# Tuning a minibinder against Candida albicans ribosomal protein uL14

The target is large ribosomal subunit protein uL14 from Candida albicans: MSGSGASGNKFRMSLALPVGAVMNCADNSGARNLYVLAVKGTGARLNRLPAAAAGDMVMATVKKGKPELRKKVMPAIVIRQSKPWRRRDGVYLYFEDNAGVIVNPKGEMKGSAITGPVAKECADLWPRIASNSGVVV

The starting binder has 63 residues: DIILEILKMSEDEIRELFRKRGYEVEFSSRRDRFGGRPVLPLYFRPLDDKEKRPIRIRIIKPQ

Computed backbone of the complex, before any changes:
């Protein structure tokens, strides 16, 4: 696994994106959406459904976007989720959409800019996403 | 952290905070609830592209 993602500091989150979910693509790569094919790091755990939360890396395809991006399986990182989740301080929050950005296996973005806010849980795990984020909540 | 600070702020303070970060924050006049708890909605519109649709976050206040 590239980077230090999924270190022991991530608080348990409600899972918003099962396999088969479609999320918006929030980067400027040319992809408009991302279809979740698999969630990295969950396949070996019994009794776990394959679903992702903000901060998780998934394998995805582009269903709408530039033709050169379609028909490829690419890693992506979830930056926003619409399912409410709880933080350590007792606050619950959620976004209006599910969104992700395309990355390489090291967590480096294909695009250079992110549209909209990024969940703190994502930015804490992925330095390259944090550096491209204008607002982290 | 920033979410806890937002919950203590007035709307004008929140607007100023995020304007410094490149976003105009808009608020809903509707009273929203989630499971009986009050909700603070924030809409983030980039200052440098007013044509972009804002992105909403909803913060559910603790009981």
């Amino acid at each position: 696994m590239s980077g230090s993602g999924a270190s022991g500091n991530k608080f348990r989150m409600s899972l918003a994106l099962p396999v088969g979910a479609v999320m918006n693509c929030a980067d400027n790569s040319g992809a408009r959406n991302l279809y979740v094919l698999a969630v990295k790091g969950t396949g070996a755990r019994l009794n776990r459904l394959p679903a992702a939360a903000a901060g998780d890396m998934v394998m995805a395809t582009v269903k709408k976007g530039k033709p050169e991006l379609r028909k490829k399986v690419m890693p992506a990182i979830v930056i926003r989720q619409s399912k409410p989740w709880r933080r350590r301080d007792g606050v619950y929050l959620y976004f209006e959409d599910n969104a992700g950005v395309i990355v390489n296996p090291k967590g480096e973005m294909k695009g250079s800019a992110i549209t909209g806010p990024v969940a703190k849980e994502c930015a804490d795990l992925w330095p390259r996403i944090a550096s491209n984020s204008g607002v982290v909540v | 952290d920033i979410i806890l600070e937002i919950l203590k702020m007035s709307e004008d303070e929140i607007r100023e905070l995020f304007r410094k970060r490149g976003y105009e924050v808009e608020f809903s006049s509707r009273r929203d609830r989630f499971g009986g708890r009050p909700v603070l909605p924030l809409y983030f519109r980039p200052l440098d592209d007013k044509e972009k649709r804002p992105i909403r976050i909803r913060i559910i206040k603790p009981q």

The site centres on a target strand running from Gly90 to Phe95. The binder's third strand pairs with it, with Arg56, Arg58 and Ile60 making backbone hydrogen bonds to target Glu96, Tyr94 and Tyr92, respectively. Other binder side chains reach the surrounding loops, including target Pro84, Pro117, Val135 and Val137.

All structures and shifts in binding described here come from computation, and none has been measured. Each round makes one or more replacements in the parent, meaning the best design so far.

## The paired strand and the N-terminus

Round 1 tries I59N, which scores far below the parent. Binder Ile59 only grazes target Val91, Tyr92 and Leu93, yet the variant has no reliable bound pose. Asparagine is polar and a poor strand former, so it may suit neither these hydrophobic neighbours nor the binder's own sheet.

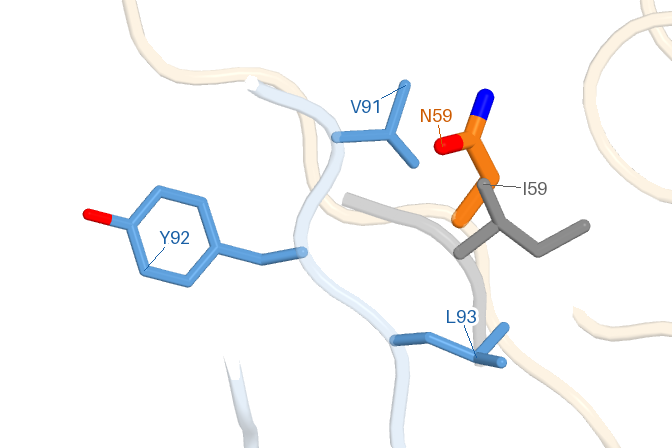
I59N beside target Val91, Tyr92 and Leu93, with the old side chain gray, the new one orange and target residues blue. The close-ups each come from a single predicted structure, whose polar contacts are dashed; the text counts only contacts that most of the models share.

In round 2, D1R is predicted to destabilize the complex. Binder Asp1 lies at the fringe of the site, brushing target Asp89 and Lys120, and the arginine variant cannot be placed with confidence. With both charges nearby, these faint contacts do not explain the loss.

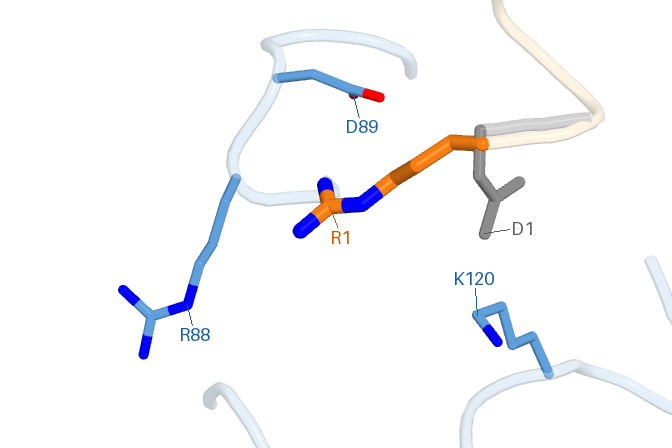
D1R near target Arg88, Asp89 and Lys120.

I57W, in round 3, is inferior by the score. Binder Ile57 sits among target Leu93, Phe95 and Val137, whereas tryptophan leaves the docking uncertain. Both residues are hydrophobic, so the likely problem is the bulk of the indole ring.

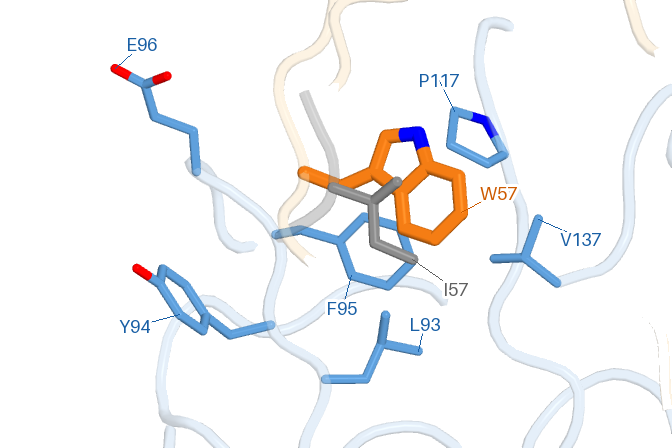
I57W among target Leu93, Phe95, Pro117 and Val137.

Round 4 tries R56V, which scores far above the parent and is carried forward. Valine keeps the backbone pairing and packing with target Glu96, though another hydrogen bond to that residue goes. Binder Arg21 now reaches target Val135, Ile59 takes over from Ile57 against target Leu93, and Arg58 loses a hydrogen bond to target Tyr94. Valine branches at its beta carbon and favors an extended backbone, so it plausibly steadies the pairing strand.

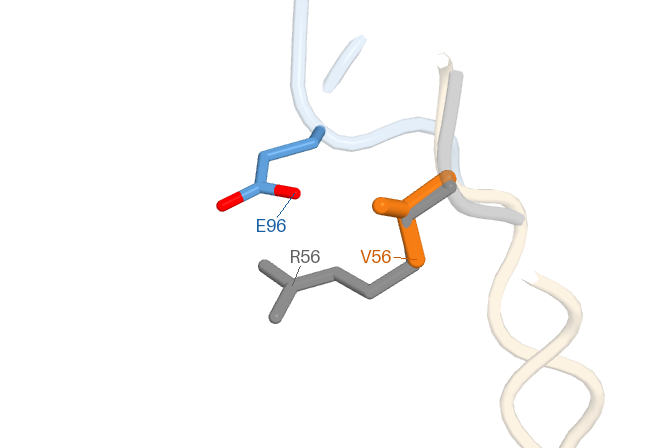
R56V next to target Glu96.

## The strand's flanks and the surrounding loops

Round 5 combines F44L+K52A+V56K+I57Q, and the result is expected to be a much weaker binder. In the parent, Phe44 rests on target Pro117, Lys52 skims Thr115, Val56 pairs with Glu96, and Ile57 meets Phe95 and Val137. No dependable pose remains. Making the strand more polar is a reasonable suspect, but no single replacement can be blamed.

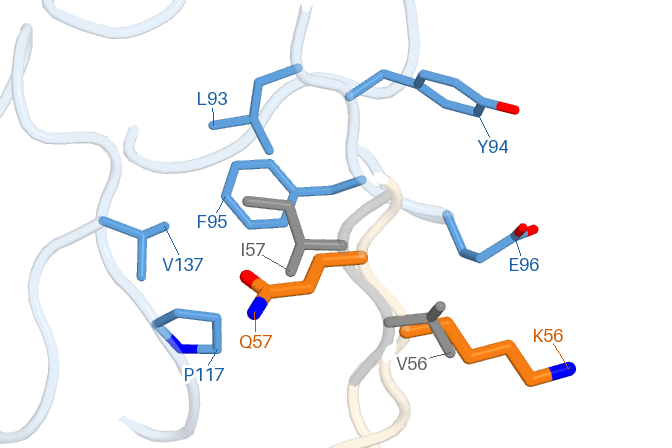
V56K+I57Q with target Leu93 through Glu96, Pro117 and Val137.

L7F+R21I+R37A+K52Y scores far below the parent in round 6. Binder Arg21 and Arg37 lie against target Val135 and Tyr92, while Leu7 and Lys52 just reach target Val91 and Thr115. The variant has no trustworthy placement, so the cause is unclear, although a more hydrophobic rim is evidently no guarantee of a better score.

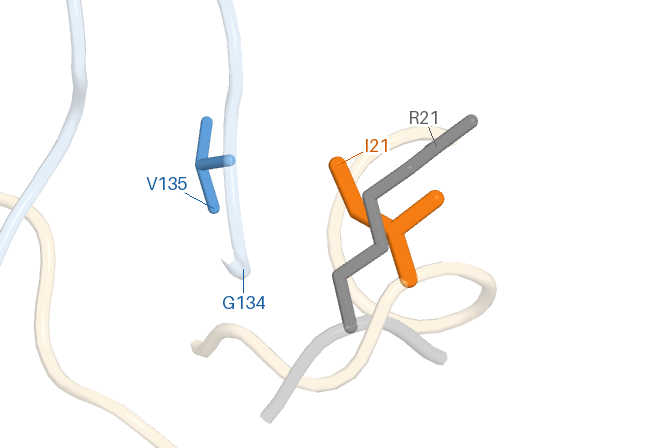
R21I beside target Gly134 and Val135.

Round 7 makes I55T, which is predicted to destabilize the complex. Threonine still touches target Arg80 and Pro117. Elsewhere, binder Phe18 gains target Val137, Lys52 gains Thr115, and target Leu93 passes from Ile59 back to Ile57. The smaller, more polar side chain may cover the proline ring less well.

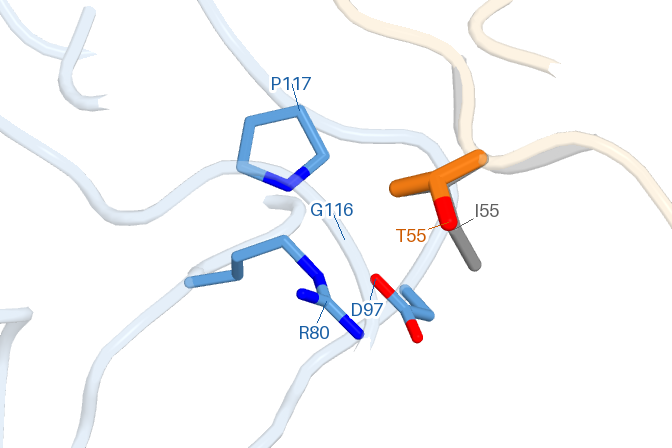
I55T with target Arg80, Asp97, Gly116 and Pro117.

With F18D, round 8 is far inferior by the score. Phe18, on the binder's second helix, covers target Val135, and the aspartate variant finds no convincing pose. A carboxylate is costly to bury against valine, and losing the ring may also disturb the binder's core.

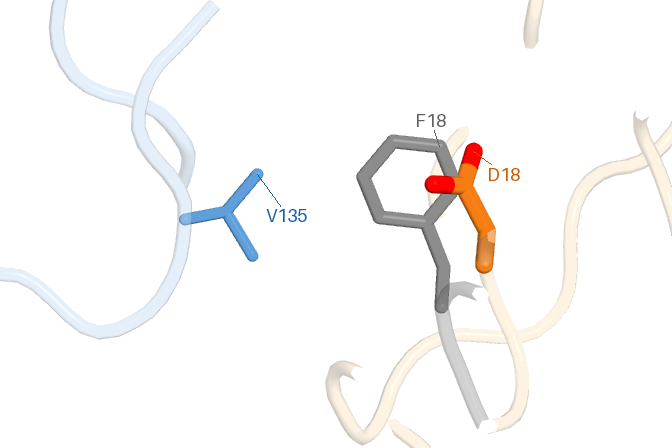
F18D beside target Val135.

The F34A variant of round 9 is expected to be a weaker binder. Phe34 reaches from a binder loop to target Pro84, whereas alanine makes no lasting contact. Binder Arg21 and Ile59 also let go of target Val135 and Leu93. Aromatic rings stack well on proline, and a methyl group is probably too short to substitute.

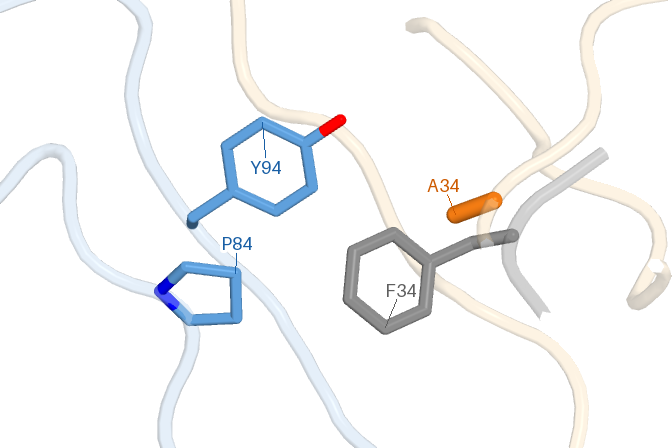
F34A near target Pro84 and Tyr94.

Round 10, Y23K+R58A+I59E+I60R, scores far below the parent. Binder Tyr23 had hydrogen bonded to the backbone of target Gly116 and touched Val135, while residues 58 to 60 covered target Tyr92, Leu93 and Tyr94. The new pose is unresolved. Placing charges against this largely nonpolar surface is a likely cause, though the effects cannot be separated.

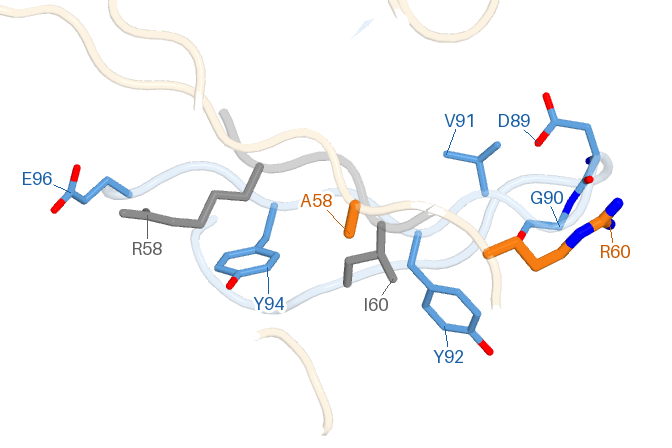
R58A+I60R, laid onto the parent's pose, with target Tyr92, Tyr94 and Glu96.

## The strand opposite target Arg80, Phe95 and Glu96

In round 11, I55L is predicted to destabilize the complex greatly. Leucine keeps the contacts with target Arg80 and Pro117, but binder Tyr23 stops packing against target Gly116 and Ile59 leaves Leu93, while Phe18 gains Val137. Leucine is the same size as isoleucine and fares worse here than threonine, which suggests that beta branching matters more than hydrophobicity alone.

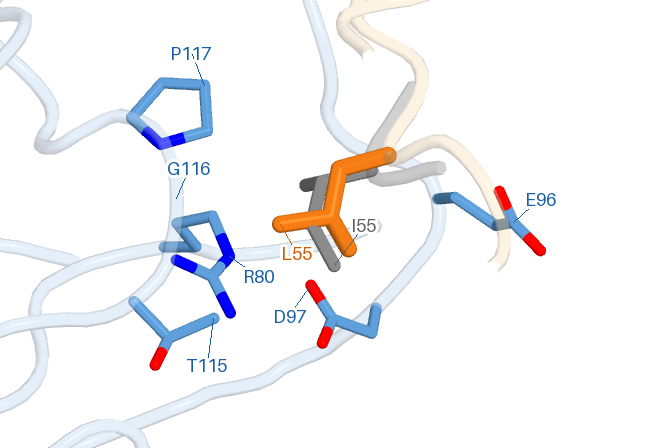
I55L with target Arg80, Asp97, Gly116 and Pro117.

V56H scores far below the parent in round 12. Histidine retains the backbone pairing with target Glu96 and adds a hydrogen bond to it. However, binder Arg21 loses target Val135, and Ile57 replaces Ile59 on target Leu93, undoing shifts that came with valine. The added bond apparently cannot make up for valine's strand preference.

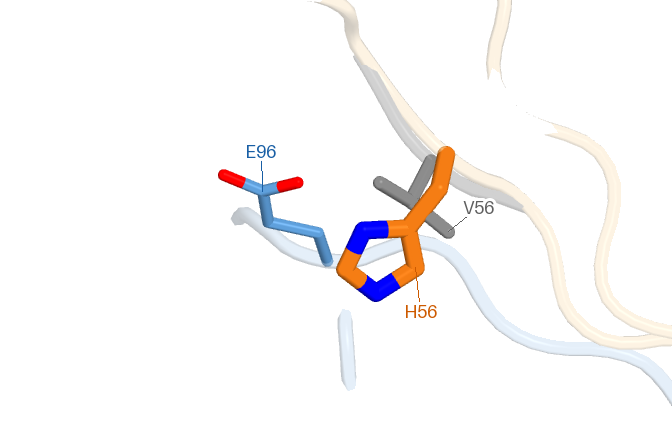
V56H next to target Glu96.

Round 13 makes I57L, which is predicted to stabilize the complex and becomes the parent. Leucine meets target Phe95 and Val137 just as isoleucine did. Binder Phe18 gains target Val137, and Pro62 loses target Val91. A better fit at the same volume is the likely explanation, and the contrast with position 55 shows how strongly this swap depends on its surroundings.

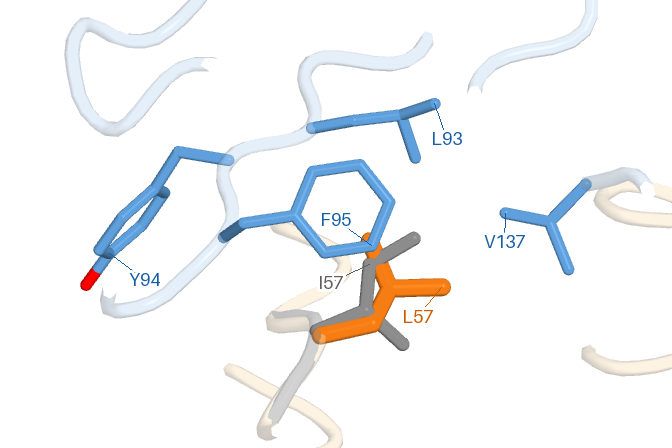
I57L among target Leu93, Tyr94, Phe95 and Val137.

## The first helix and both ends of the strand

I2T+I3D+R37V+I55T, in round 14, is far inferior by the score. The parent's Ile2 and Ile3 cover target Val137 and Leu93, Arg37 brushes Tyr92, and Ile55 meets Arg80 and Pro117. The variant cannot be docked reliably. Aspartate facing leucine looks unfavorable, but it is not tested alone, and I55T has already carried a cost.

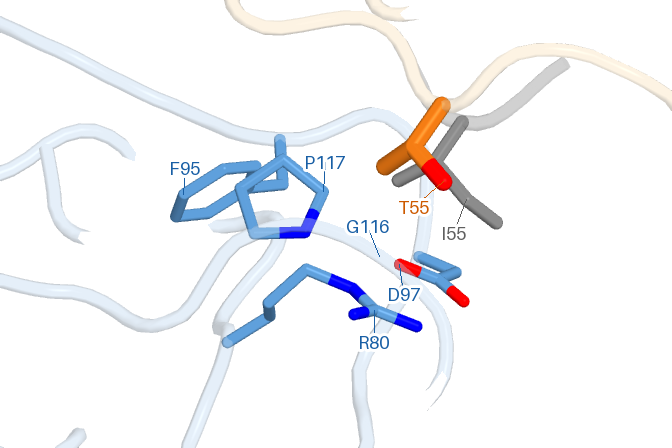
I55T with target Arg80, Phe95, Asp97 and Pro117.

Round 15 combines I3V+G35M+I55T+I60V, giving what is expected to be a stronger binder, and all four are kept. Binder Val3, Thr55 and Val60 preserve their predecessors' contacts, while Met35 reaches target Tyr92 where glycine had no steady partner. Binder Phe34 shifts from target Tyr94 to Tyr92, Arg58 forms a salt bridge with target Glu96, and Phe18 leaves Val137. Fuller burial of Tyr92 may contribute, but the credit belongs to the group, especially as I55T alone scored below an earlier parent.

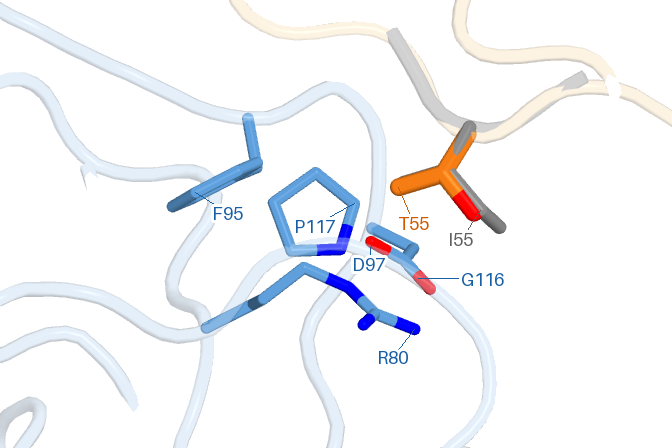
I55T beside target Arg80, Phe95, Gly116 and Pro117.

In round 16, I2V scores about level with the parent and is not adopted. Either side chain rests on target Val137, so isoleucine's extra carbon seems to add little.

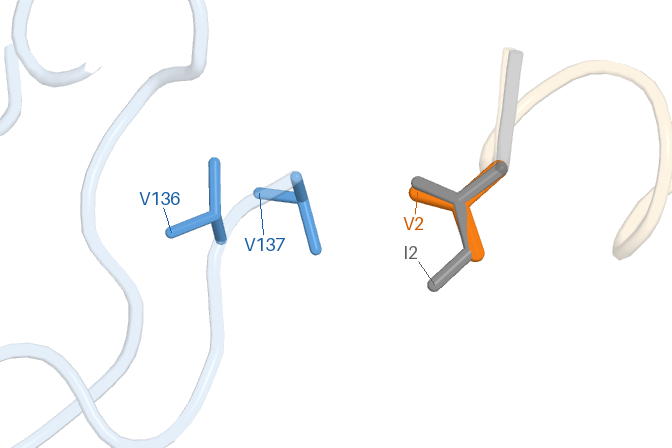
I2V near target Val136 and Val137.

T55M is predicted to destabilize the complex in round 17. Methionine keeps target Pro117 but trades Arg80 for Thr115 and Gly116, and binder Leu57 picks up target Leu93. Like leucine, methionine lacks a beta branch, which fits the shape preference inferred for this position.

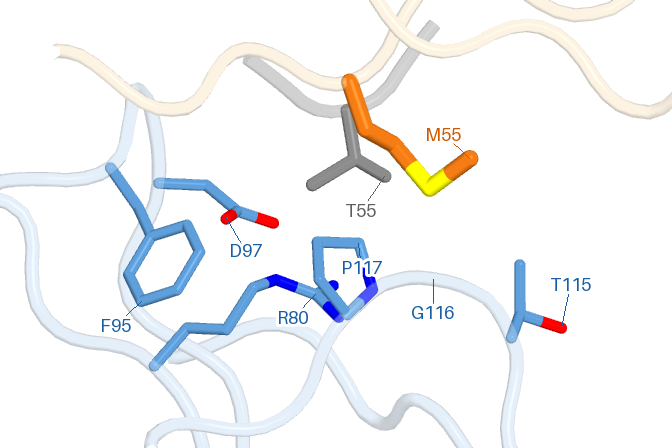
T55M with target Arg80, Thr115, Gly116 and Pro117.

Round 18 restores the original residue with V56R and scores below the parent. Arginine regains its additional hydrogen bond to target Glu96, and binder Leu57 touches target Leu93, but the salt bridge from Arg58 to Glu96 disappears. As with histidine, more hydrogen bonding at position 56 seems to count for less than a strand-favoring side chain.

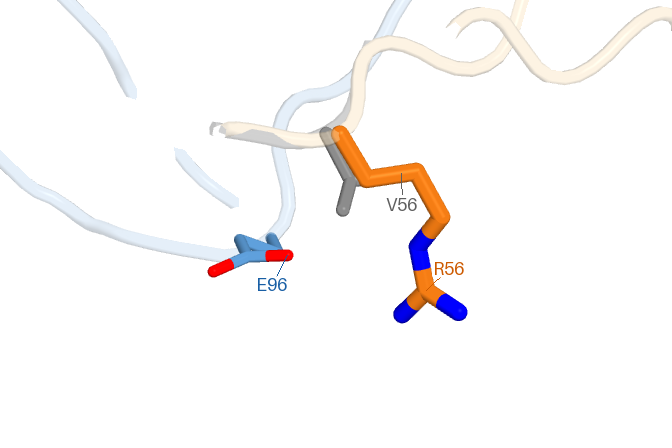
V56R next to target Glu96.

Y23N+V56I+R58I+V60F, in round 19, is expected to be a much weaker binder. The backbone pairing survives, but Asn23 loses the hydrogen bond to target Gly116 and only skims Val135, and Ile58 cannot form the salt bridge to target Glu96. Binder Phe34 and Met35 leave target Tyr92, perhaps crowded out by Phe60. Leu57 replaces Val3 on target Leu93, and Phe18 gains Val137. No one replacement is isolated, but intact strand pairing is clearly not enough to hold the score.

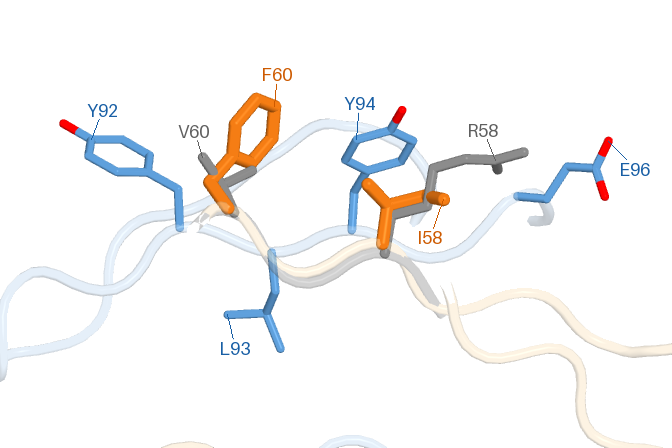
R58I+V60F with target Tyr92, Leu93, Tyr94 and Glu96.

## The whole interface

The best design comes from round 15 and carries I3V+G35M+I55T+R56V+I57L+I60V. It scores far above the start, and its interface is predicted with confidence.

Its sequence is: DIVLEILKMSEDEIRELFRKRGYEVEFSSRRDRFMGRPVLPLYFRPLDDKEKRPTVLRIVKPQ

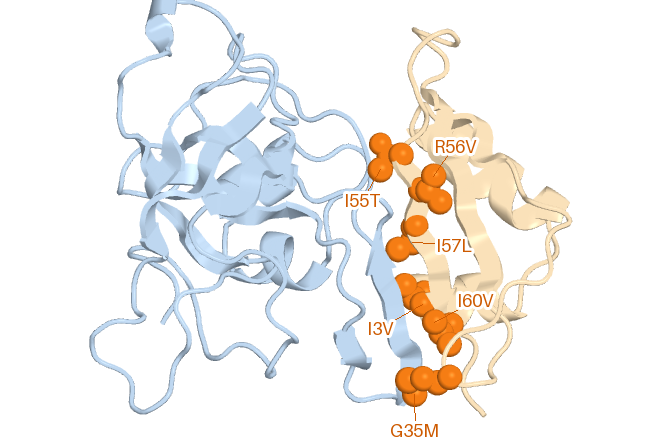
The final complex, with the target pale blue, the binder pale orange and side chains that differ from the start as orange spheres.

The predictions favor a binder strand that pairs with target Tyr92, Tyr94 and Glu96 and carries side chains of the appropriate shape. Binder position 55 prefers a beta-branched residue, with isoleucine ahead of threonine in the direct comparison. Valine is the best residue tried at 56, and leucine at 57, facing target Phe95 and Val137. The best model also has arginine at 58 to pair with target Glu96, and compact hydrophobic residues at 59 and 60.

Around the strand, the favored design has aliphatic residues at binder positions 2 and 3, Phe18 on target Val135, Tyr23 bonded to target Gly116, Phe34 on target Pro84 and Met35 on target Tyr92. The predictions argue against putting charged or polar residues in place of these hydrophobic contacts, trimming Phe34 to alanine, or reversing the charge of Asp1. They also disfavor tryptophan at 57, leucine or methionine at 55, and giving up Val56 for an extra hydrogen bond.